# Reading the interface of a sigma factor minibinder

The target is an RNA polymerase sigma-70 factor of the ECF subfamily.

Target sequence: MYTELTDIELLERIKCDDIPAFEALYHRMWEKLFLFAQSRLKSKADAEDVVQQVFMNIWEQRSVKNITGSLSSYLFTAVRYEVIDQLAAMLKDQQKLVHVEAHILPGFNQTLENLLAKEMDKEISEHIQHMPEQMQRIFRLSREEQLSPKEIAKTLAITEKTVRNQLSIAVSNLRPLVKESLVLLLILHS

Starting binder sequence: SEEEEKREKKQISEIYELIEQGDLSKARKLTKEALKTASGPVRNILRHLEIALYIEIMMAIIQAFN

Folding the sequences together gives this model.
């Protein structure tokens, strides 16, 4: 019975075009992902679209996608990205409307700006928490304590090359999360 | 208070102007200063701006070494 299969077993069957396995995964996860999306989007229809898009992407990319770690964590992360995309699309449409209706809807942009900032902060914090412990220490010392790579290397008794490599990896992994948000925040503020 | 909101709105506008001009280091410095007194919804925005600016500054440094 498909309901007895683990997430990993379902994924392996999905890679083999097993539609009932995909449906079992969808039904197993749908309500949790929907409630998560709905709490961010405040629209039942938009939340349904987000969850459907996430599952459609899993099916379309099933032969090449390699999910390491928890499937649940992967799915919630994918929904969060899609929520951010939906908010970005809504803000771009609202910018056109703002040129015409800006003075009619005071405070709307500030509300969306705050919501976007909160969701991005949660996303970035989760990514940092999933970094290896040494990478987290190096990142914190660089950002919060403002130590140079040389100073971090001395503090942790490791090479400066290791520090620079770890910072490069950490920053490169986080950058896609912030790149779009800065543009969107600028649009919402103006 | 109403005066506090006006000050915070002016601070955020100055930060965004610096970002548009590409002066990310000064923008981050002002963001960190603003965080010392920020509260409520403005604090969420400033917290995100601070780490986002750090990441963009570090990417620029990393790319300069390549």

All structures and outcomes here are predictions from a structural model, plausible but untested by experiment.

## Position 52 and its surroundings

Round 1 changes A to S at position 52, in the binder's helix 3. For binding to the target, this mutation is predicted to be severely detrimental. The alanine rests against the target's hydrophobic V178 and L182, whereas serine keeps only V178. Binder Y16 also loses its hydrogen bond to target E113, and binder E20 and I45 lose contacts. A hydroxyl is costly to bury without a partner, which may explain why so small a change matters. The starting design remains the template, the best design so far, against which each new round is judged.

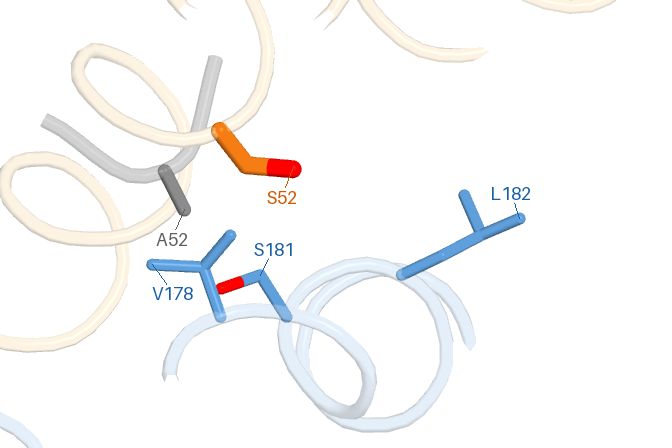
A to S at position 52 near target V178, S181 and L182, with the old side chain gray, the new one orange and target residues blue. Here and below, any dashes link polar atoms that lie close in one sampled model; the description keeps to bonds found in a majority of the models.

Round 2 changes Y to W at position 16, in helix 1, and A to L at position 52. If you make both mutations, predicted binding goes up. The tyrosine hydrogen-bonds to target E113 and lies against L185, L186 and H189, but the tryptophan makes no lasting contact. The leucine touches target V178 and K179, and the binder shifts, bringing its I45 against target L186. A larger nonpolar side chain plausibly suits valine and the hydrocarbon stem of lysine, although the two mutations cannot be credited separately. Both enter the template.

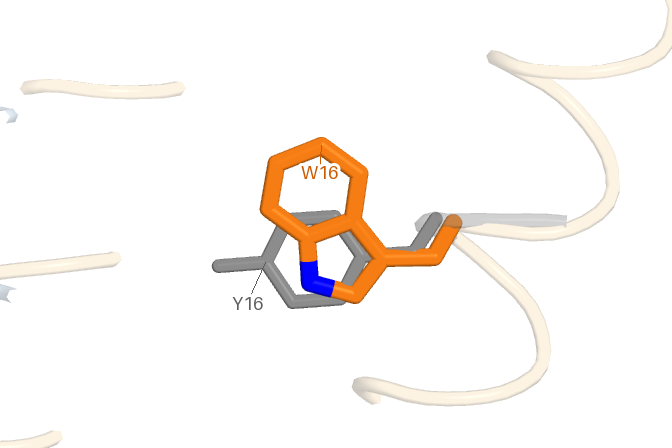
Y to W at position 16, with the old binder laid onto the new pose and no target residue close enough to draw.

Round 3 changes E to V at position 50 and L to I at position 52. The model suggests that these mutations may render the binder far less potent than the template at binding the target. Binder E50 forms a salt bridge with target R143, which valine cannot replace, and binder M58 loses target L167. The isoleucine keeps V178 and K179 and even adds L182. Both new residues branch at the beta carbon, which helices tolerate less well, so backbone strain may contribute. Neither mutation is kept.

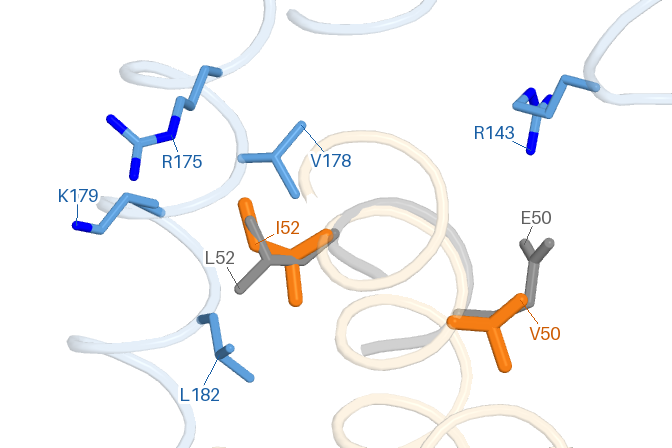
E to V at position 50 and L to I at position 52, with target R143, R175, V178, K179 and L182.

## Around the target's R143 and R175

Round 4 changes N to F at position 44 and Y to E at position 54, both in helix 3. The predicted consequence is that binding worsens sharply. Phenylalanine gives up the asparagine's hydrogen bond to target N114 and lies along A117, K118 and D121. Binder Y54 covers target F139, S142, R143 and V171 and hydrogen-bonds to S142. Glutamate retains only R143, forming a salt bridge there while binder E50 loses its own. A charge pair seems a poor substitute for a broad aromatic contact, though position 44 may share the blame. The template is unchanged.

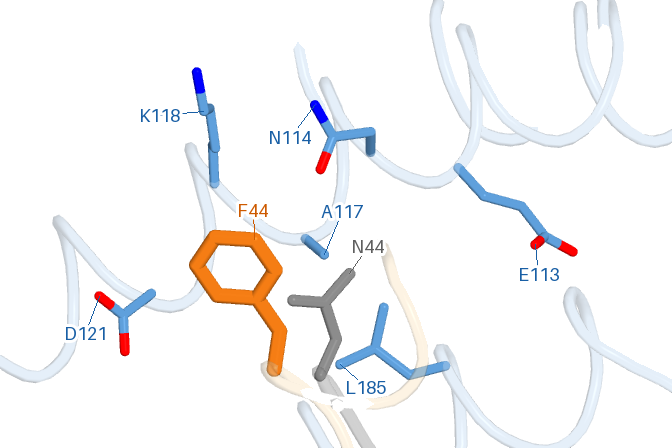
N to F at position 44, with target E113, N114, A117, K118, D121 and L185.

Round 5 changes R to E at position 28, in helix 2. On this prediction, the mutation would make binding essentially no different. The arginine only grazes target R143, and the glutamate finds no stable partner. Binder L52 gains target L182, while the E50 salt bridge and the M58 contact with target L167 disappear. Those same losses occur in round 3, so they are unlikely to explain that result alone. The template keeps R28.

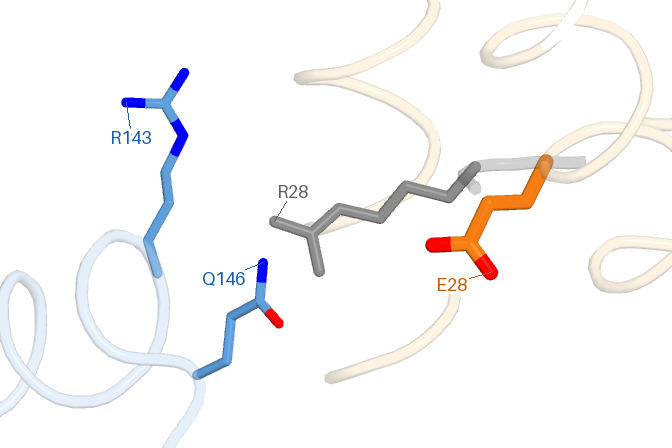
R to E at position 28, with target R143 and Q146.

Round 6 changes L to A at position 52 and E to N at position 56. Against the target, this variant is predicted to perform far worse than the template. The model cannot place it reliably, so its contacts are unknown. The mutations remove the leucine that meets target V178 and K179 and the glutamate that forms a salt bridge with R175. Alanine is accommodated in the starting design, which casts suspicion on the lost charge, but the two losses may act together. Both mutations are discarded.

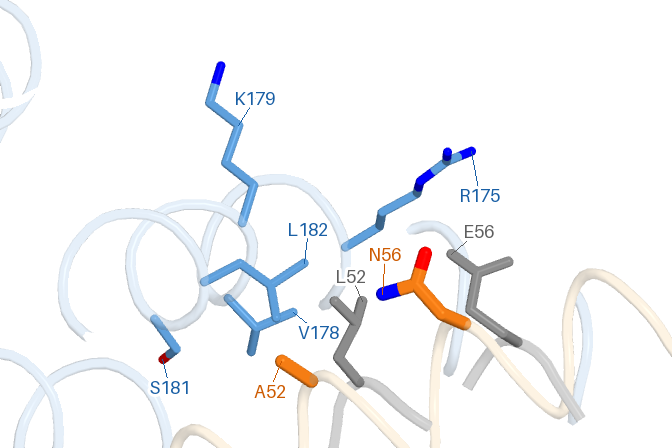
L to A at position 52 and E to N at position 56, with target R175, V178, K179, S181 and L182.

Round 7 changes I to D at position 51, in helix 3. For binding to the target, the mutation is predicted to be neutral. In the template, the isoleucine touches only target V178. The aspartate instead meets R143, and the binder adopts a different pose. Perhaps a modest hydrophobic contact is simply traded for proximity to a positive charge. A similar outcome need not mean a similar interface. The template keeps I51.

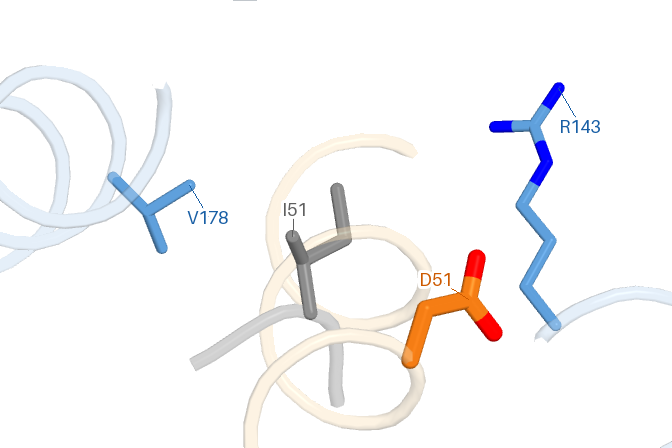
I to D at position 51, with target R143 and V178.

Round 8 changes I to F at position 51. If you make this mutation, predicted binding goes up. Phenylalanine keeps target V178 and also reaches I124, F139 and R143. Its ring probably fills a largely hydrophobic hollow that isoleucine leaves partly empty in this pose, which would also explain why isoleucine is so cheaply replaced in round 7. The gain comes despite binder R28 moving close to the like-charged target R143. F51 joins the template.

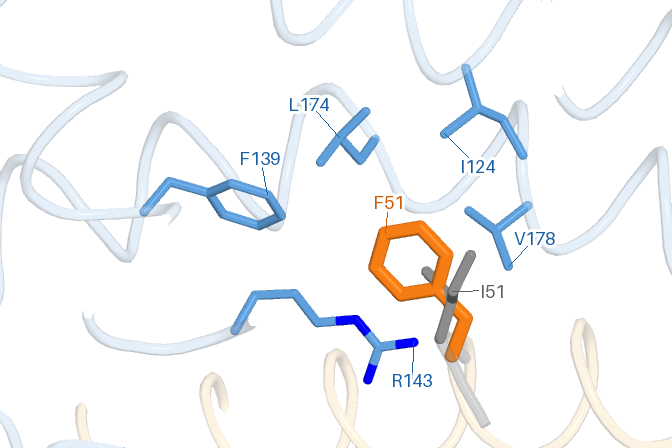
I to F at position 51, with target I124, F139, R143, L174 and V178.

## Helix 1 and the outer turns of helix 3

Round 9 changes K to Q at position 9 and W to Y at position 16, both in helix 1. These mutations may leave the binder about as potent as the template in predicted binding. Neither residue at position 9 engages the target, and the tyrosine merely brushes target L186. Since restoring tyrosine seems to cost little, the leucine at position 52 becomes the likelier source of the gain in round 2. The template stays as it is.

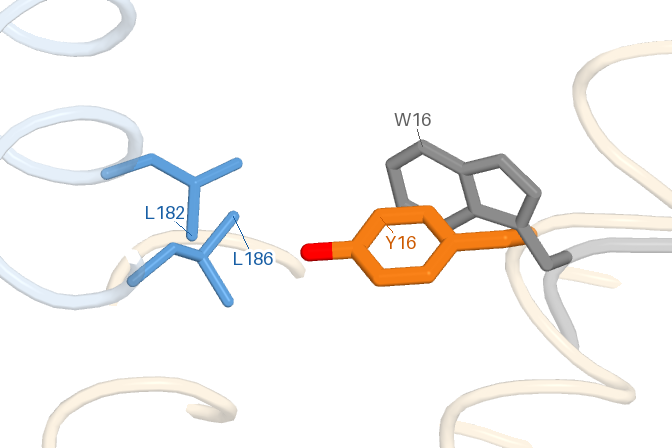
W to Y at position 16, with target L182 and L186.

Round 10 changes P to K at position 41 and M to A at position 59, toward opposite ends of helix 3. The computed consequence is that binding worsens. The proline sits against target Q110 and E113, whereas lysine holds on to neither, despite the negative charge on E113. The methionine spans target V171 and R175, while alanine hardly reaches V171. Binder R47 also loses its salt bridge with target D121, and new contacts from binder K9, W16 and L52 apparently fail to compensate. Either mutation could be responsible, and neither is kept.

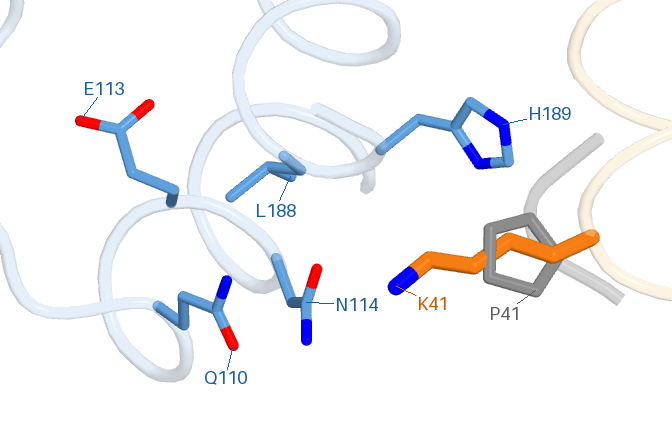
P to K at position 41, with target Q110, E113, N114, L188 and H189.

Round 11 changes K to R at position 6, in helix 1, and Q to E at position 63, in helix 3. On this prediction, the pair would make binding no different. Neither position holds a persistent contact with the target before or after, which probably explains the tolerance. The template is retained.

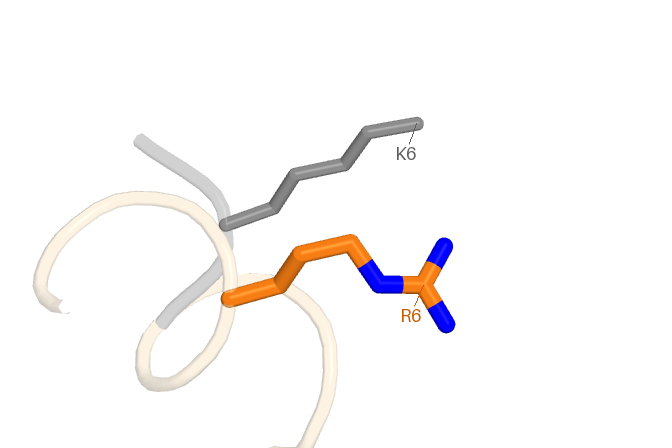
K to R at position 6, with no target residue close enough to draw.

Round 12 changes W to Y at position 16 and M to A at position 59. Against the target, this variant is expected to perform worse than the template. The tyrosine gains target L182, but the alanine makes only glancing contact with V171 and R175. Tyrosine is tolerated in round 9, and alanine at position 59 appears in round 10 as well, so the evidence points to the loss of methionine. Its long, flexible side chain can presumably bridge a gap that a methyl group cannot. W16 and M59 stay.

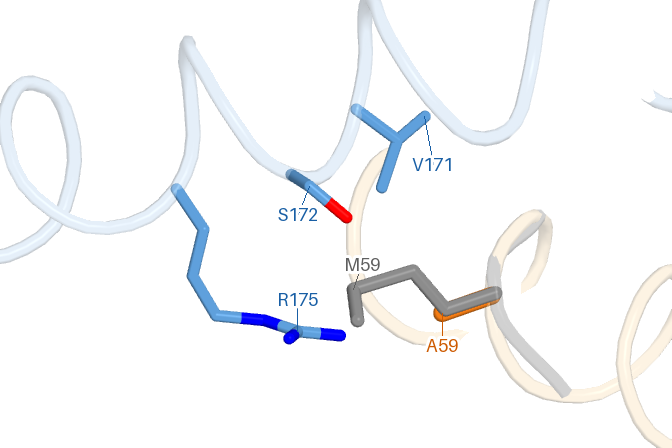
M to A at position 59, with target V171, S172 and R175.

Round 13 changes I to L at position 62, late in helix 3. For binding to the target, the mutation is modelled as neutral. Both side chains lie against target R164, L167 and S168, although binder M59 loses V171 in the variant. This site appears to accept either shape of a medium-sized hydrophobic residue. The template keeps I62.

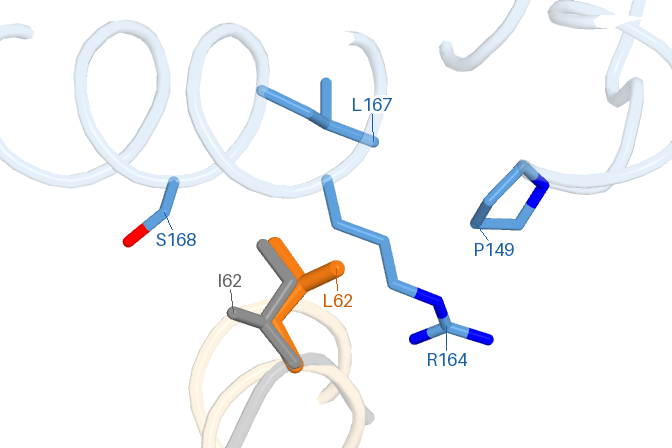
I to L at position 62, with target P149, R164, L167 and S168.

Round 14 changes S to D at position 13 and W to Y at position 16. If you make these mutations, predicted binding stays put. Binder S13 hydrogen-bonds to target H189 in the starting design, but that bond is absent from the template, and aspartate forms no replacement. The tyrosine again just skims target L186. Helix 1 seems to contribute little in this pose, and neither mutation is adopted.

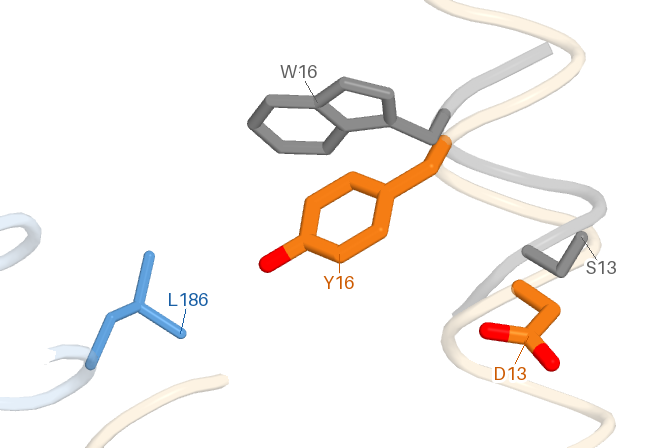
S to D at position 13 and W to Y at position 16, with target L186.

## The center of helix 3

Round 15 changes Y to N at position 54 and I to V at position 55. The model suggests that these mutations may render the binder less potent than the template at binding the target. Asparagine loses the tyrosine's contacts with target F139, S142 and R143, including the hydrogen bond. The isoleucine nestles among target V171, L174, R175 and V178, whereas valine meets only L167 and V171, in a different pose. Shrinking both neighbors probably leaves too little bulk to hold the helix in place, though their shares cannot be separated. Neither is kept.

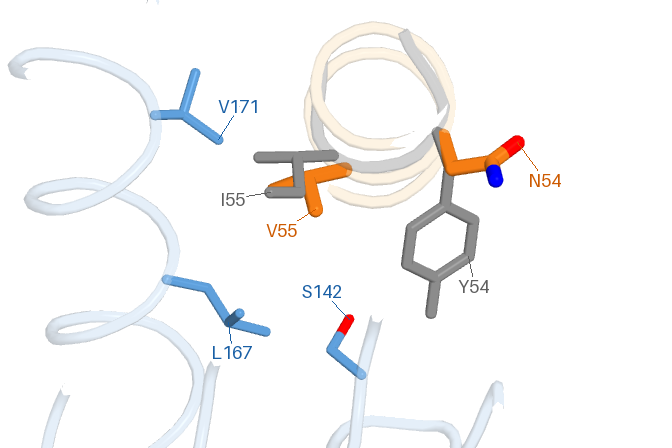
Y to N at position 54 and I to V at position 55, with target S142, L167 and V171 and the old binder laid onto the new pose.

## The complete interface

The best design overall is the template from round 8, carrying Y to W at position 16, I to F at position 51 and A to L at position 52. It is predicted to bind better than the starting design, and the model is confident of its interface.

Final binder sequence: SEEEEKREKKQISEIWELIEQGDLSKARKLTKEALKTASGPVRNILRHLEFLLYIEIMMAIIQAFN

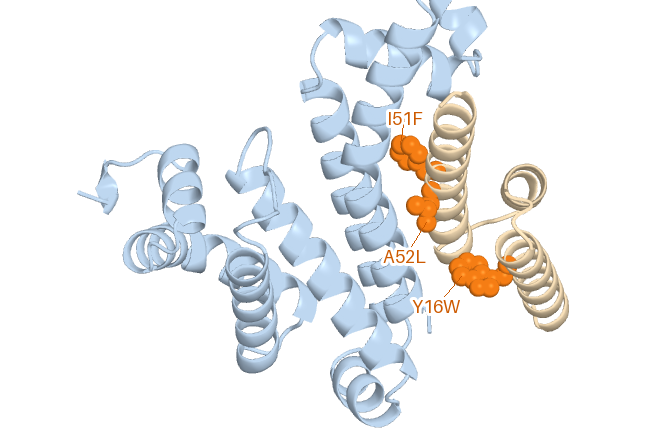
The final complex, with the target pale blue, the binder pale orange and the side chains that differ from the start as orange spheres.

The predictions favor a binder whose helix 3 presents a substantial hydrophobic face. The clearest preference is for an aromatic ring at position 51, reaching target I124, F139, R143 and V178. Rounds with paired mutations also support leucine at 52 against V178 and K179, tyrosine at 54 against F139 and S142, isoleucine at 55 among V171, L174 and V178, and methionine at 59 across V171 and R175. Position 62 accepts isoleucine or leucine.

Polar contacts border this face. Binder N44 hydrogen-bonds to target N114, and binder R47, E50 and E56 pair with target D121, R143 and R175, respectively, although the E50 bridge appears dispensable. Binder positions 6, 9, 13, 16, 28 and 63 tolerate the substitutions tried. The predictions argue against serine at 52 and, less directly, against trading Y54 for a smaller polar residue, shortening I55 or M59, or removing the charge at 56.